Mutating an antibody Fv against a Sulfolobaceae MarR family transcriptional regulator

Target: MINMLKQKRYLLFSPEGEILIFLYKNPGFHNIDEISESTRIPRSTISQKIPELQIYELIEVEQREEKRGKLTKTITYVKLSDKGKEFVKNKLKEL

Starting Fv: VH: QVQLVQSGAEVKKPGASVKVSCKVSGYTNGLYLAHWVRQAPGKGLEWMGGFFLGLDIGIYAQKFQGRVTMTEDTSTDTAYMELSSLRSEDTAVYYCATQNLIQKSPAAFGPWGQGTLVTVSS VL: QSVVTQPPSVSAAPGQKVTISCSGSSSNIGDNSVSWYQQLPGTAPKLLIYDDNKRPSGIPDRFSGSKSGTSATLGITGLQTGDEADYYCGTADDKEKERVFGGGTKLTVL

Structure prediction before any mutation:
């Protein structure tokens, strides 16, 4: 395993880092489609990273119910938390 | 095709401040650091600091900490560098330059602005 | 006084080859990529080499870069009078948490 987590550029070269930078640039809640379109990261990869980022309290997650015809869909929305903002700022300053 | 155009030359007295502008156009997706680099007459390049465009975060060389402020007006895509308490040794050409930090083919500093001569004399 | 040093000047005749050295430490050149800049008289610097040894589009292959340990080298072959310029290496320094340039090398083509 590459020791990527210790590298000063980890934030820049990981899917987690790209998601966090997107949320820093674009305050407020965004759904996974919006993040995927902007970052070019596949939806499935973003979905895999959300629980990890949430456990570290770097993001806030909301599940929103939206109607699509007769069906109600649960759409996941995320935004950068206050702790996440501080984390991103500190990692960028280490560059 | 990022392009950087800087404000014109300035003459200042010791103790004054100067604010140099750098209009950035052709901006693409990415994480851009706008660097400020100065060059005294007949001397080498000296890094002053950088500003993360769109993120309102500046990093400053220790030598200039407390005298330099780097900002951006996102409505005009213009970066600014302000240097206060000017001395004669601050006479230099001041350059802005960009770096895209998230790039699959990383690049160093480039492109550069044309430079802004700041002369500090009594 | 720069933590990264270059010879102050080098010279050679048209058609010849020169190298310009850039010496640093493990916290800068050792752990970080090196770039090279050409500054023609009266102009802004221009990126010549990035990522130790890569050329941007439009830079001819007679310009080359290499790195070994804590030292980097710019090579220029087939010297032309238009190559007369100042040359700077640049890198990051992890210890100082700053970007740093070498002191610069004046190339004279005689």
């Amino acid at each position: 395993m590459i020791n990527m987590l210790k590298q000063k550029r980890y934030l820049l070269f990981s899917p987690e880092g790209e998601i966090l930078i997107f949320l820093y640039k674009n305050p407020g809640f965004h759904n996974i489609d919006e993040i995927s379109e902007s970052t070019r990261i596949p939806r499935s990869t973003i979905s895999q990273k959300i629980p990890e980022l949430q456990i570290y309290e770097l993001i806030e997650v909301e599940q929103r119910e939206e109607k699509r015809g007769k069906l109600t869909k649960t759409i996941t929305y995320v935004k950068l938390s206050d702790k996440g903002k501080e984390f991103v700022k500190n990692k960028l300053k280490e560059l | 095709q990022v392009q950087l155009v800087q404000s014109g030359a300035e003459v200042k007295k010791p103790g004054a401040s100067v604010k140099v502008s750098c209009k950035v156009s052709g901006y693409t997706n990415g994480l851009y650091l706008a660097h400020w680099v100065r060059q005294a007459p007949g001397k080498g390049l000296e890094w002053m600091g950088g500003f993360f465009l769109g993120l309102d975060i500046g990093i400053y060389a220790q030598k200039f900490q407390g005298r330099v402020t780097m900002t951006e007006d996102t409505s005009t895509d213009t970066a600014y560098m302000e240097l206060s308490s000017l001395r004669s040794e601050d006479t230099a050409v001041y350059y802005c330059a960009t770096q895209n930090l998230i790039q699959k083919s990383p690049a160093a500093f480039g492109p550069w602005g044309q430079g802004t001569l700041v002369t500090v004399s009594s | 006084q720069s933590v990264v040093t270059q010879p102050p000047s080098v010279s050679a005749a048209p058609g010849q080859k020169v190298t310009i050295s850039c010496s640093g430490s493990s916290s800068n050149i050792g752990d970080n990529s090196v770039s090279w800049y050409q500054q023609l008289p009266g102009t802004a610097p221009k990126l010549l080499i990035y990522d130790d040894n890569k050329r941007p589009s439009g830079i001819p292959d007679r310009f080359s870069g290499s790195k070994s340990g804590t030292s980097a080298t710019l090579g220029i072959t087939g010297l032309q009078t238009g190559d007369e310029a100042d040359y700077y290496c640049g890198t990051a320094d992890d210890k100082e948490k700053e970007r740093v340039f070498g002191g610069g090398t004046k190339l004279t083509v005689l």

The site combined an N-terminal loop, the helix bearing Tyr24 and Lys25, and the target's C-terminal end. Hydrophobic heavy-chain residues lay against it, while the light chain made polar contacts with Lys8 and Leu95. Binder residues are marked HC (heavy chain) or LC (light chain), unmarked residues are the target's, and numbering is sequential along each chain. All structures and outcomes here were computed, not measured.

The first mutant put tyrosine in place of HC Ile102, which lay against Leu12, and glycine in place of LC Arg99, which hydrogen-bonded to the Leu95 backbone. Predicted affinity was essentially unchanged, so the starting design remained the running best. In a shifted pose, the tyrosine bonded to the Leu12 backbone and met Phe13 and Glu18, perhaps offsetting the lost arginine bond.

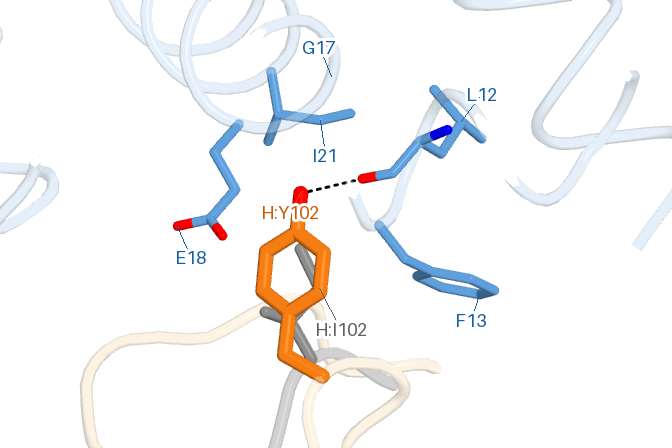
Tyrosine in place of HC Ile102 near Leu12, Phe13 and Glu18, with the old side chain gray, the new one orange and target residues blue. These views use one predicted model apiece and draw its polar contacts as dashes; the text goes by what most predictions agree on, which may be fewer bonds.

Next came glycine in place of LC Asp94, a salt-bridge partner of Lys8, and lysine in place of LC Arg99, bonded to Leu95. Predicted affinity fell sharply. No reliable pose emerged. Since removing the arginine had been tolerated in the previous mutant, suspicion fell on the lost salt bridge.

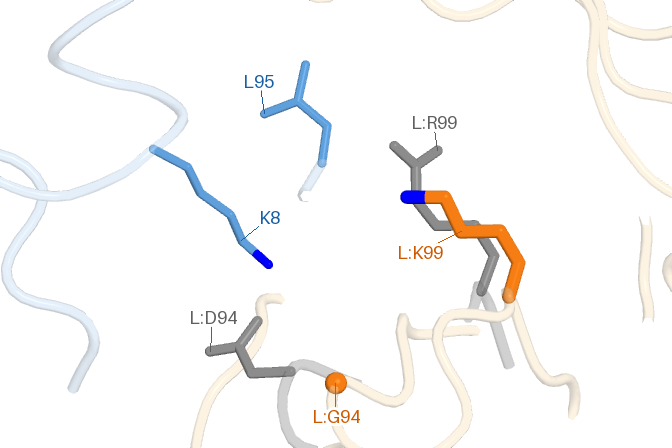
Glycine in place of LC Asp94 and lysine in place of LC Arg99, with Lys8 and Leu95.

Methionine went in place of HC Leu101, which grazed Arg9, Leu12 and Leu95, and tyrosine in place of LC Ala92, which had no lasting contact. Predicted affinity was higher, and this became the running best. The methionine settled against Leu12 and Leu95, while the tyrosine covered Leu95 and hydrogen-bonded to the Glu94 backbone. Both longer side chains probably filled space around the target's terminal leucine.

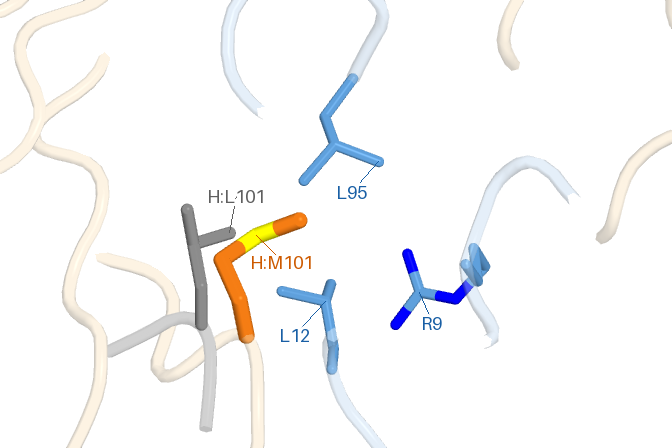
Methionine in place of HC Leu101, with Arg9, Leu12 and Leu95.

Those positions changed again, with isoleucine in place of HC Met101 and alanine in place of LC Tyr92, both neighbors of Leu95, plus arginine in place of the contact-free HC Lys104. The result was lower predicted affinity. Isoleucine kept Leu95 but missed Leu12, and neither alanine nor arginine engaged the target, so shorter reach at the two contact positions seemed responsible.

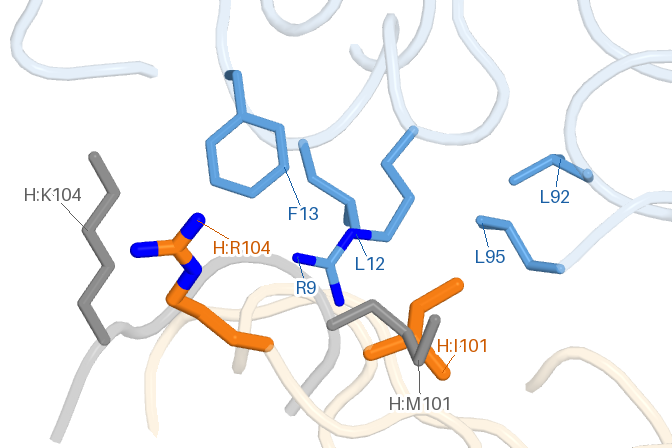
Isoleucine in place of HC Met101 and arginine in place of HC Lys104, near Arg9, Leu12 and Leu95.

Another mutant had phenylalanine in place of HC Leu55, which rested on Tyr24 and Lys25, and tyrosine in place of LC Asn32, which by now only brushed Lys8. Predicted affinity was far lower. The model could not place the Fv with confidence, though either ring might have crowded the interface.

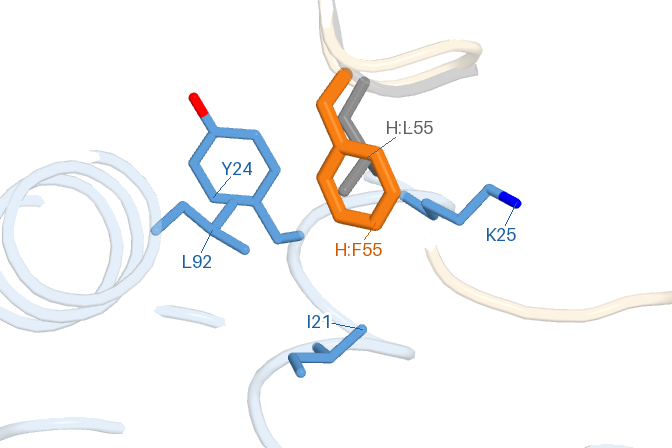
Phenylalanine in place of HC Leu55, with Ile21, Tyr24, Lys25 and Leu92.

Glycine was then put in place of HC Leu31, in light contact with Leu12, Ile21 and Leu92. With it came tyrosine in place of HC Phe52, which covered Leu92 and Leu95, and phenylalanine in place of LC Tyr92, the partner of Glu94. A large drop in predicted affinity followed. The pose was uncertain, but removing a leucine, adding a hydroxyl among nonpolar residues and deleting a hydrogen-bonding group were all plausible costs.

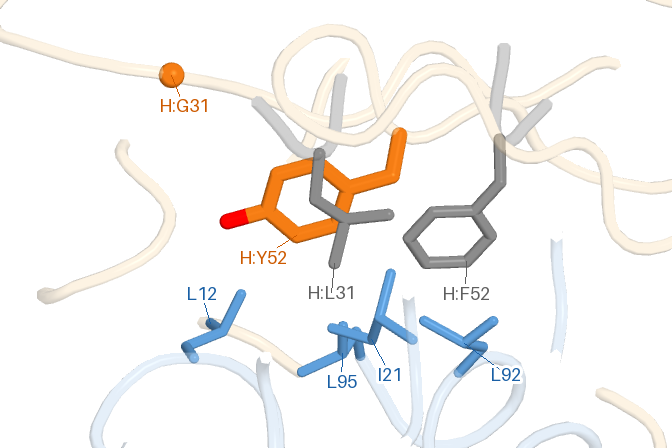
Glycine in place of HC Leu31 and tyrosine in place of HC Phe52, with Leu12, Ile21, Leu92 and Leu95.

The next mutations were serine in place of HC Asn29, which skimmed Ser38, tryptophan in place of HC Leu55, on Tyr24 and Lys25, and lysine in place of LC Tyr92, on Glu94 and Leu95. Predicted affinity went down. Serine lost its contact and HC Phe52 left Leu95, although lysine preserved the tyrosine's contacts and tryptophan added Ile21 and Leu92. The bulky indole may have disturbed neighboring packing.

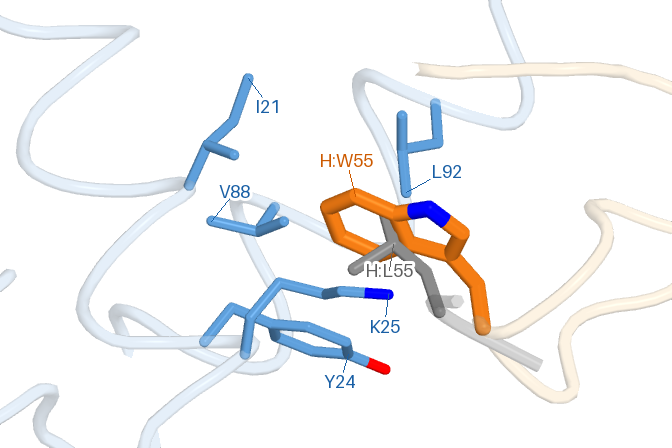
Tryptophan in place of HC Leu55, with Ile21, Tyr24, Lys25 and Leu92.

One mutant combined valine in place of HC Leu31, loosely against Leu12, Ile21 and Leu92, with aspartates in place of HC Ile57, which lay on Tyr24, Lys89 and Lys93, and HC Gly58, which grazed Lys93. Predicted affinity dropped steeply. No dependable pose was found. Despite the nearby lysines, this patch possibly needed nonpolar cover for their hydrocarbon stems more than opposite charges.

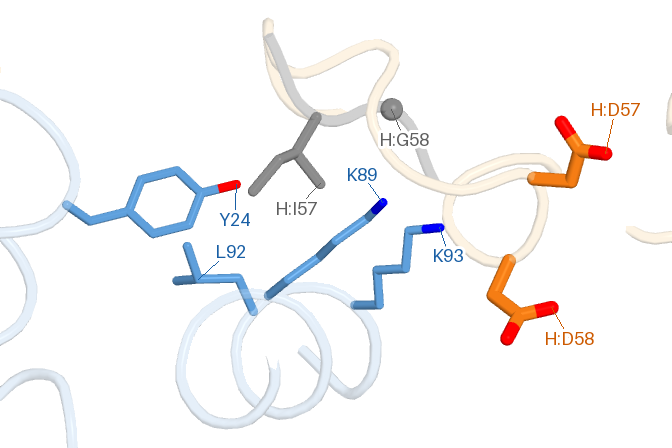
Aspartates in place of HC Ile57 and HC Gly58, laid onto the earlier pose beside Tyr24, Lys89, Leu92 and Lys93.

Phenylalanine in place of HC Leu31 was paired with isoleucine in place of HC Phe52. The old residues both bordered Leu92, with HC Phe52 also on Leu95. Predicted affinity was much lower. Without a trustworthy pose the cause stayed open, but both replacements were nonpolar, suggesting that shape mattered too.

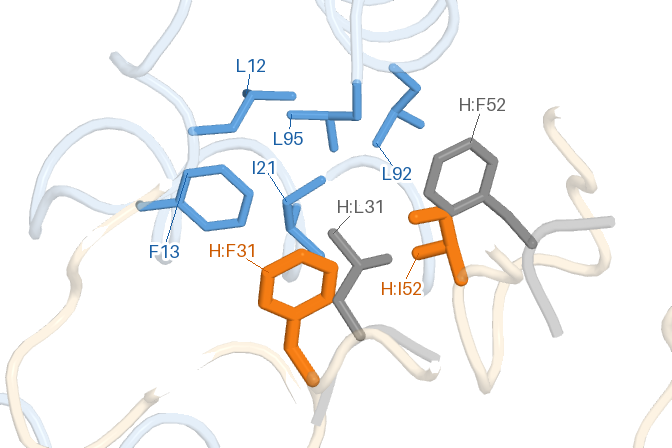
Phenylalanine in place of HC Leu31 and isoleucine in place of HC Phe52, near Ile21, Leu92 and Leu95.

Valine was tried in place of HC Ile59, which rested on Lys93, along with tyrosine in place of HC Gly54 and leucine in place of HC Lys104, neither a steady contact. This lowered predicted affinity. The pose was unresolved, and the contacts offered no clear explanation.

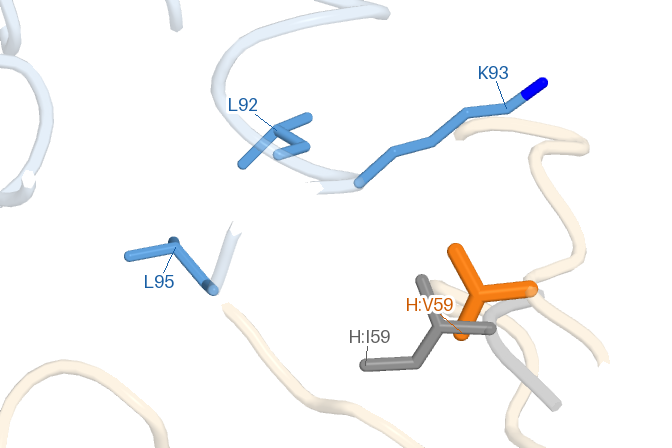
Valine in place of HC Ile59, with Leu92, Lys93 and Leu95.

Then came valine in place of HC Ile57, on Tyr24, Lys89 and Lys93, and leucine in place of HC Pro106, which made no steady contact. Predicted affinity rose, giving a new running best. Valine sat on Leu92 and Lys93, and leucine reached Arg9, Tyr10 and Phe13. HC Leu55 gained Leu92, HC Met101 gained Phe13, and the HC Gly58 backbone bonded to Lys93. Together the mutations apparently allowed closer seating and broader nonpolar contact.

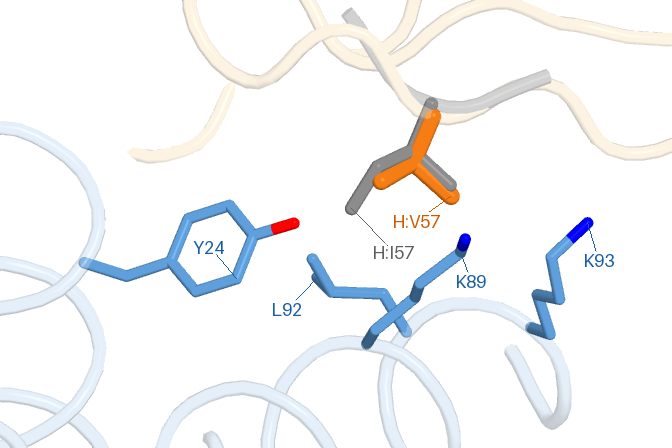
Valine in place of HC Ile57, with Tyr24, Lys89, Leu92 and Lys93.

Glutamate went in place of HC Leu55, now on Tyr24, Lys25 and Leu92, and threonine in place of HC Val57, on Leu92 and Lys93. Predicted affinity plunged. The Fv found no convincing placement, consistent with the cost of burying polar groups against Tyr24 and Leu92.

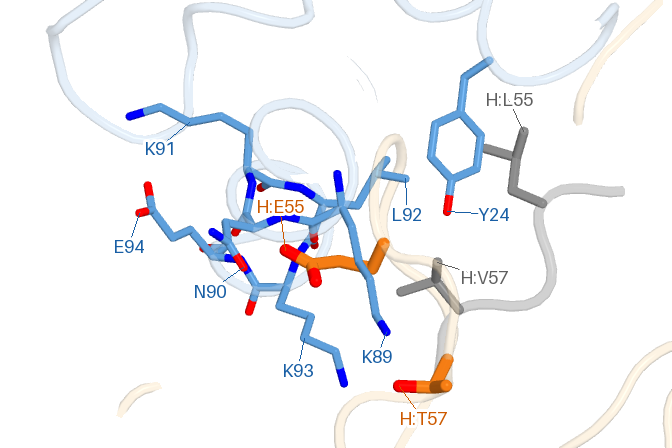
Glutamate in place of HC Leu55 and threonine in place of HC Val57, laid onto the earlier pose near Tyr24, Leu92 and Lys93.

A further mutant carried glutamate in place of LC Asn32, then hydrogen-bonded to Arg9, with arginine in place of HC Ile102 and alanine in place of LC Asp31, both then without steady contacts. With higher predicted affinity, it took over as the running best. The glutamate formed salt bridges with Lys8 and Arg9, the arginine brushed Leu12, Phe13, Glu18 and Ile21, and the alanine stayed clear. Charge pairing probably helped, although LC Asp94 lost its bridge to Arg9 and HC Met101 left Phe13.

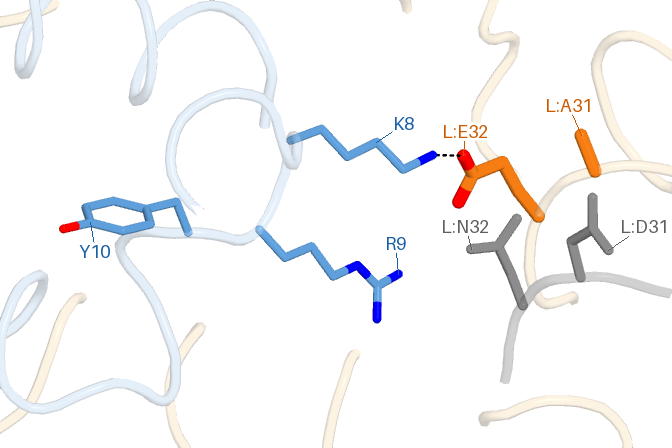
Glutamate in place of LC Asn32 and alanine in place of LC Asp31, with Lys8, Arg9 and Tyr10.

Tyrosine was put in place of HC Leu31, on Leu92, leucine in place of HC Gly58, just touching Lys93, and histidine in place of HC Arg102, loosely spanning Leu12, Phe13, Glu18 and Ile21. Predicted affinity came out far lower. The pose shifted, with tyrosine on Ile21, leucine out of contact and histidine grazing Glu18. Despite gains on Tyr10, Phe13 and Ile21, HC Val57 lost Lys93, and HC Met101 and LC Tyr92 lost Leu95. Loosening the hold on the C-terminal end was the likely cost.

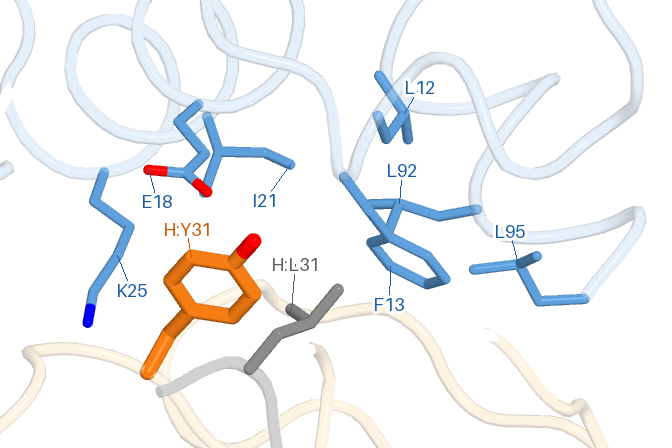
Tyrosine in place of HC Leu31, with Leu12, Ile21, Leu92 and Leu95.

Proline was introduced in place of HC Gly58, at the edge of Lys93, with isoleucine in place of HC Leu33 and serine in place of HC Gln103, neither a steady contact. Predicted affinity was higher, and the mutant became the running best. Proline grazed Lys93, serine grazed Phe13 and isoleucine stayed away, but HC Leu31 and HC Leu55 gained Ile21, and HC Met101 gained Leu12. The benefit was presumably indirect, perhaps through loop shape.

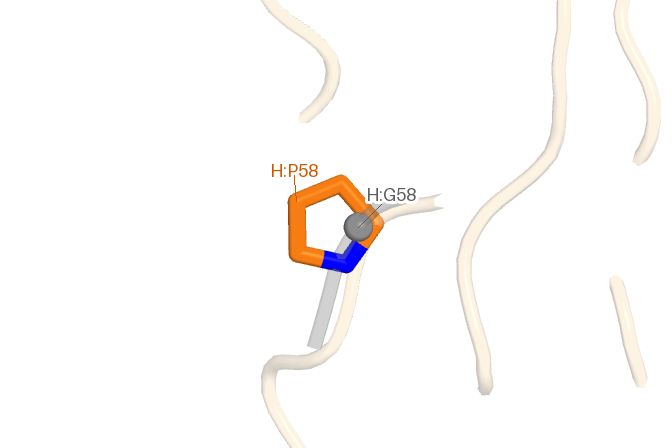
Proline in place of HC Gly58, with no target residue close enough to be drawn.

That mutant was the best overall, with a confidently modelled interface and far higher predicted affinity than the starting design. It carried HC Ile33, Val57, Pro58, Met101, Arg102, Ser103 and Leu106, and LC Ala31, Glu32 and Tyr92.

Final Fv: VH: QVQLVQSGAEVKKPGASVKVSCKVSGYTNGLYIAHWVRQAPGKGLEWMGGFFLGLDVPIYAQKFQGRVTMTEDTSTDTAYMELSSLRSEDTAVYYCATQNMRSKSLAAFGPWGQGTLVTVSS VL: QSVVTQPPSVSAAPGQKVTISCSGSSSNIGAESVSWYQQLPGTAPKLLIYDDNKRPSGIPDRFSGSKSGTSATLGITGLQTGDEADYYCGTYDDKEKERVFGGGTKLTVL

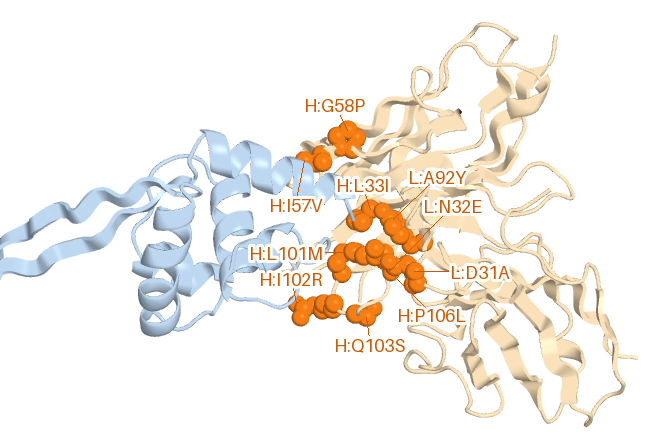
The final complex, with the target pale blue, the binder pale orange and side chains that differ from the start as orange spheres.

The predictions favored nonpolar cover over Ile21, Tyr24, Leu92, Lys93 and Leu95, supplied by leucines at HC 31 and 55, phenylalanine at HC 52 and branched aliphatic residues at HC 57 and 59. At the N-terminal loop, they favored methionine at HC 101 against Leu12, leucine at HC 106 against Lys8 and Arg9, and acids at LC 32 and 94 to meet that basic pair. LC Tyr92 both covered Leu95 and bonded to the Glu94 backbone. They disfavored polar or charged residues at HC 55 and 57, aromatic rings at HC 55, replacement of HC Leu31 or HC Phe52, and loss of LC Asp94. Because mutations always came in groups, each single-position preference remained an inference.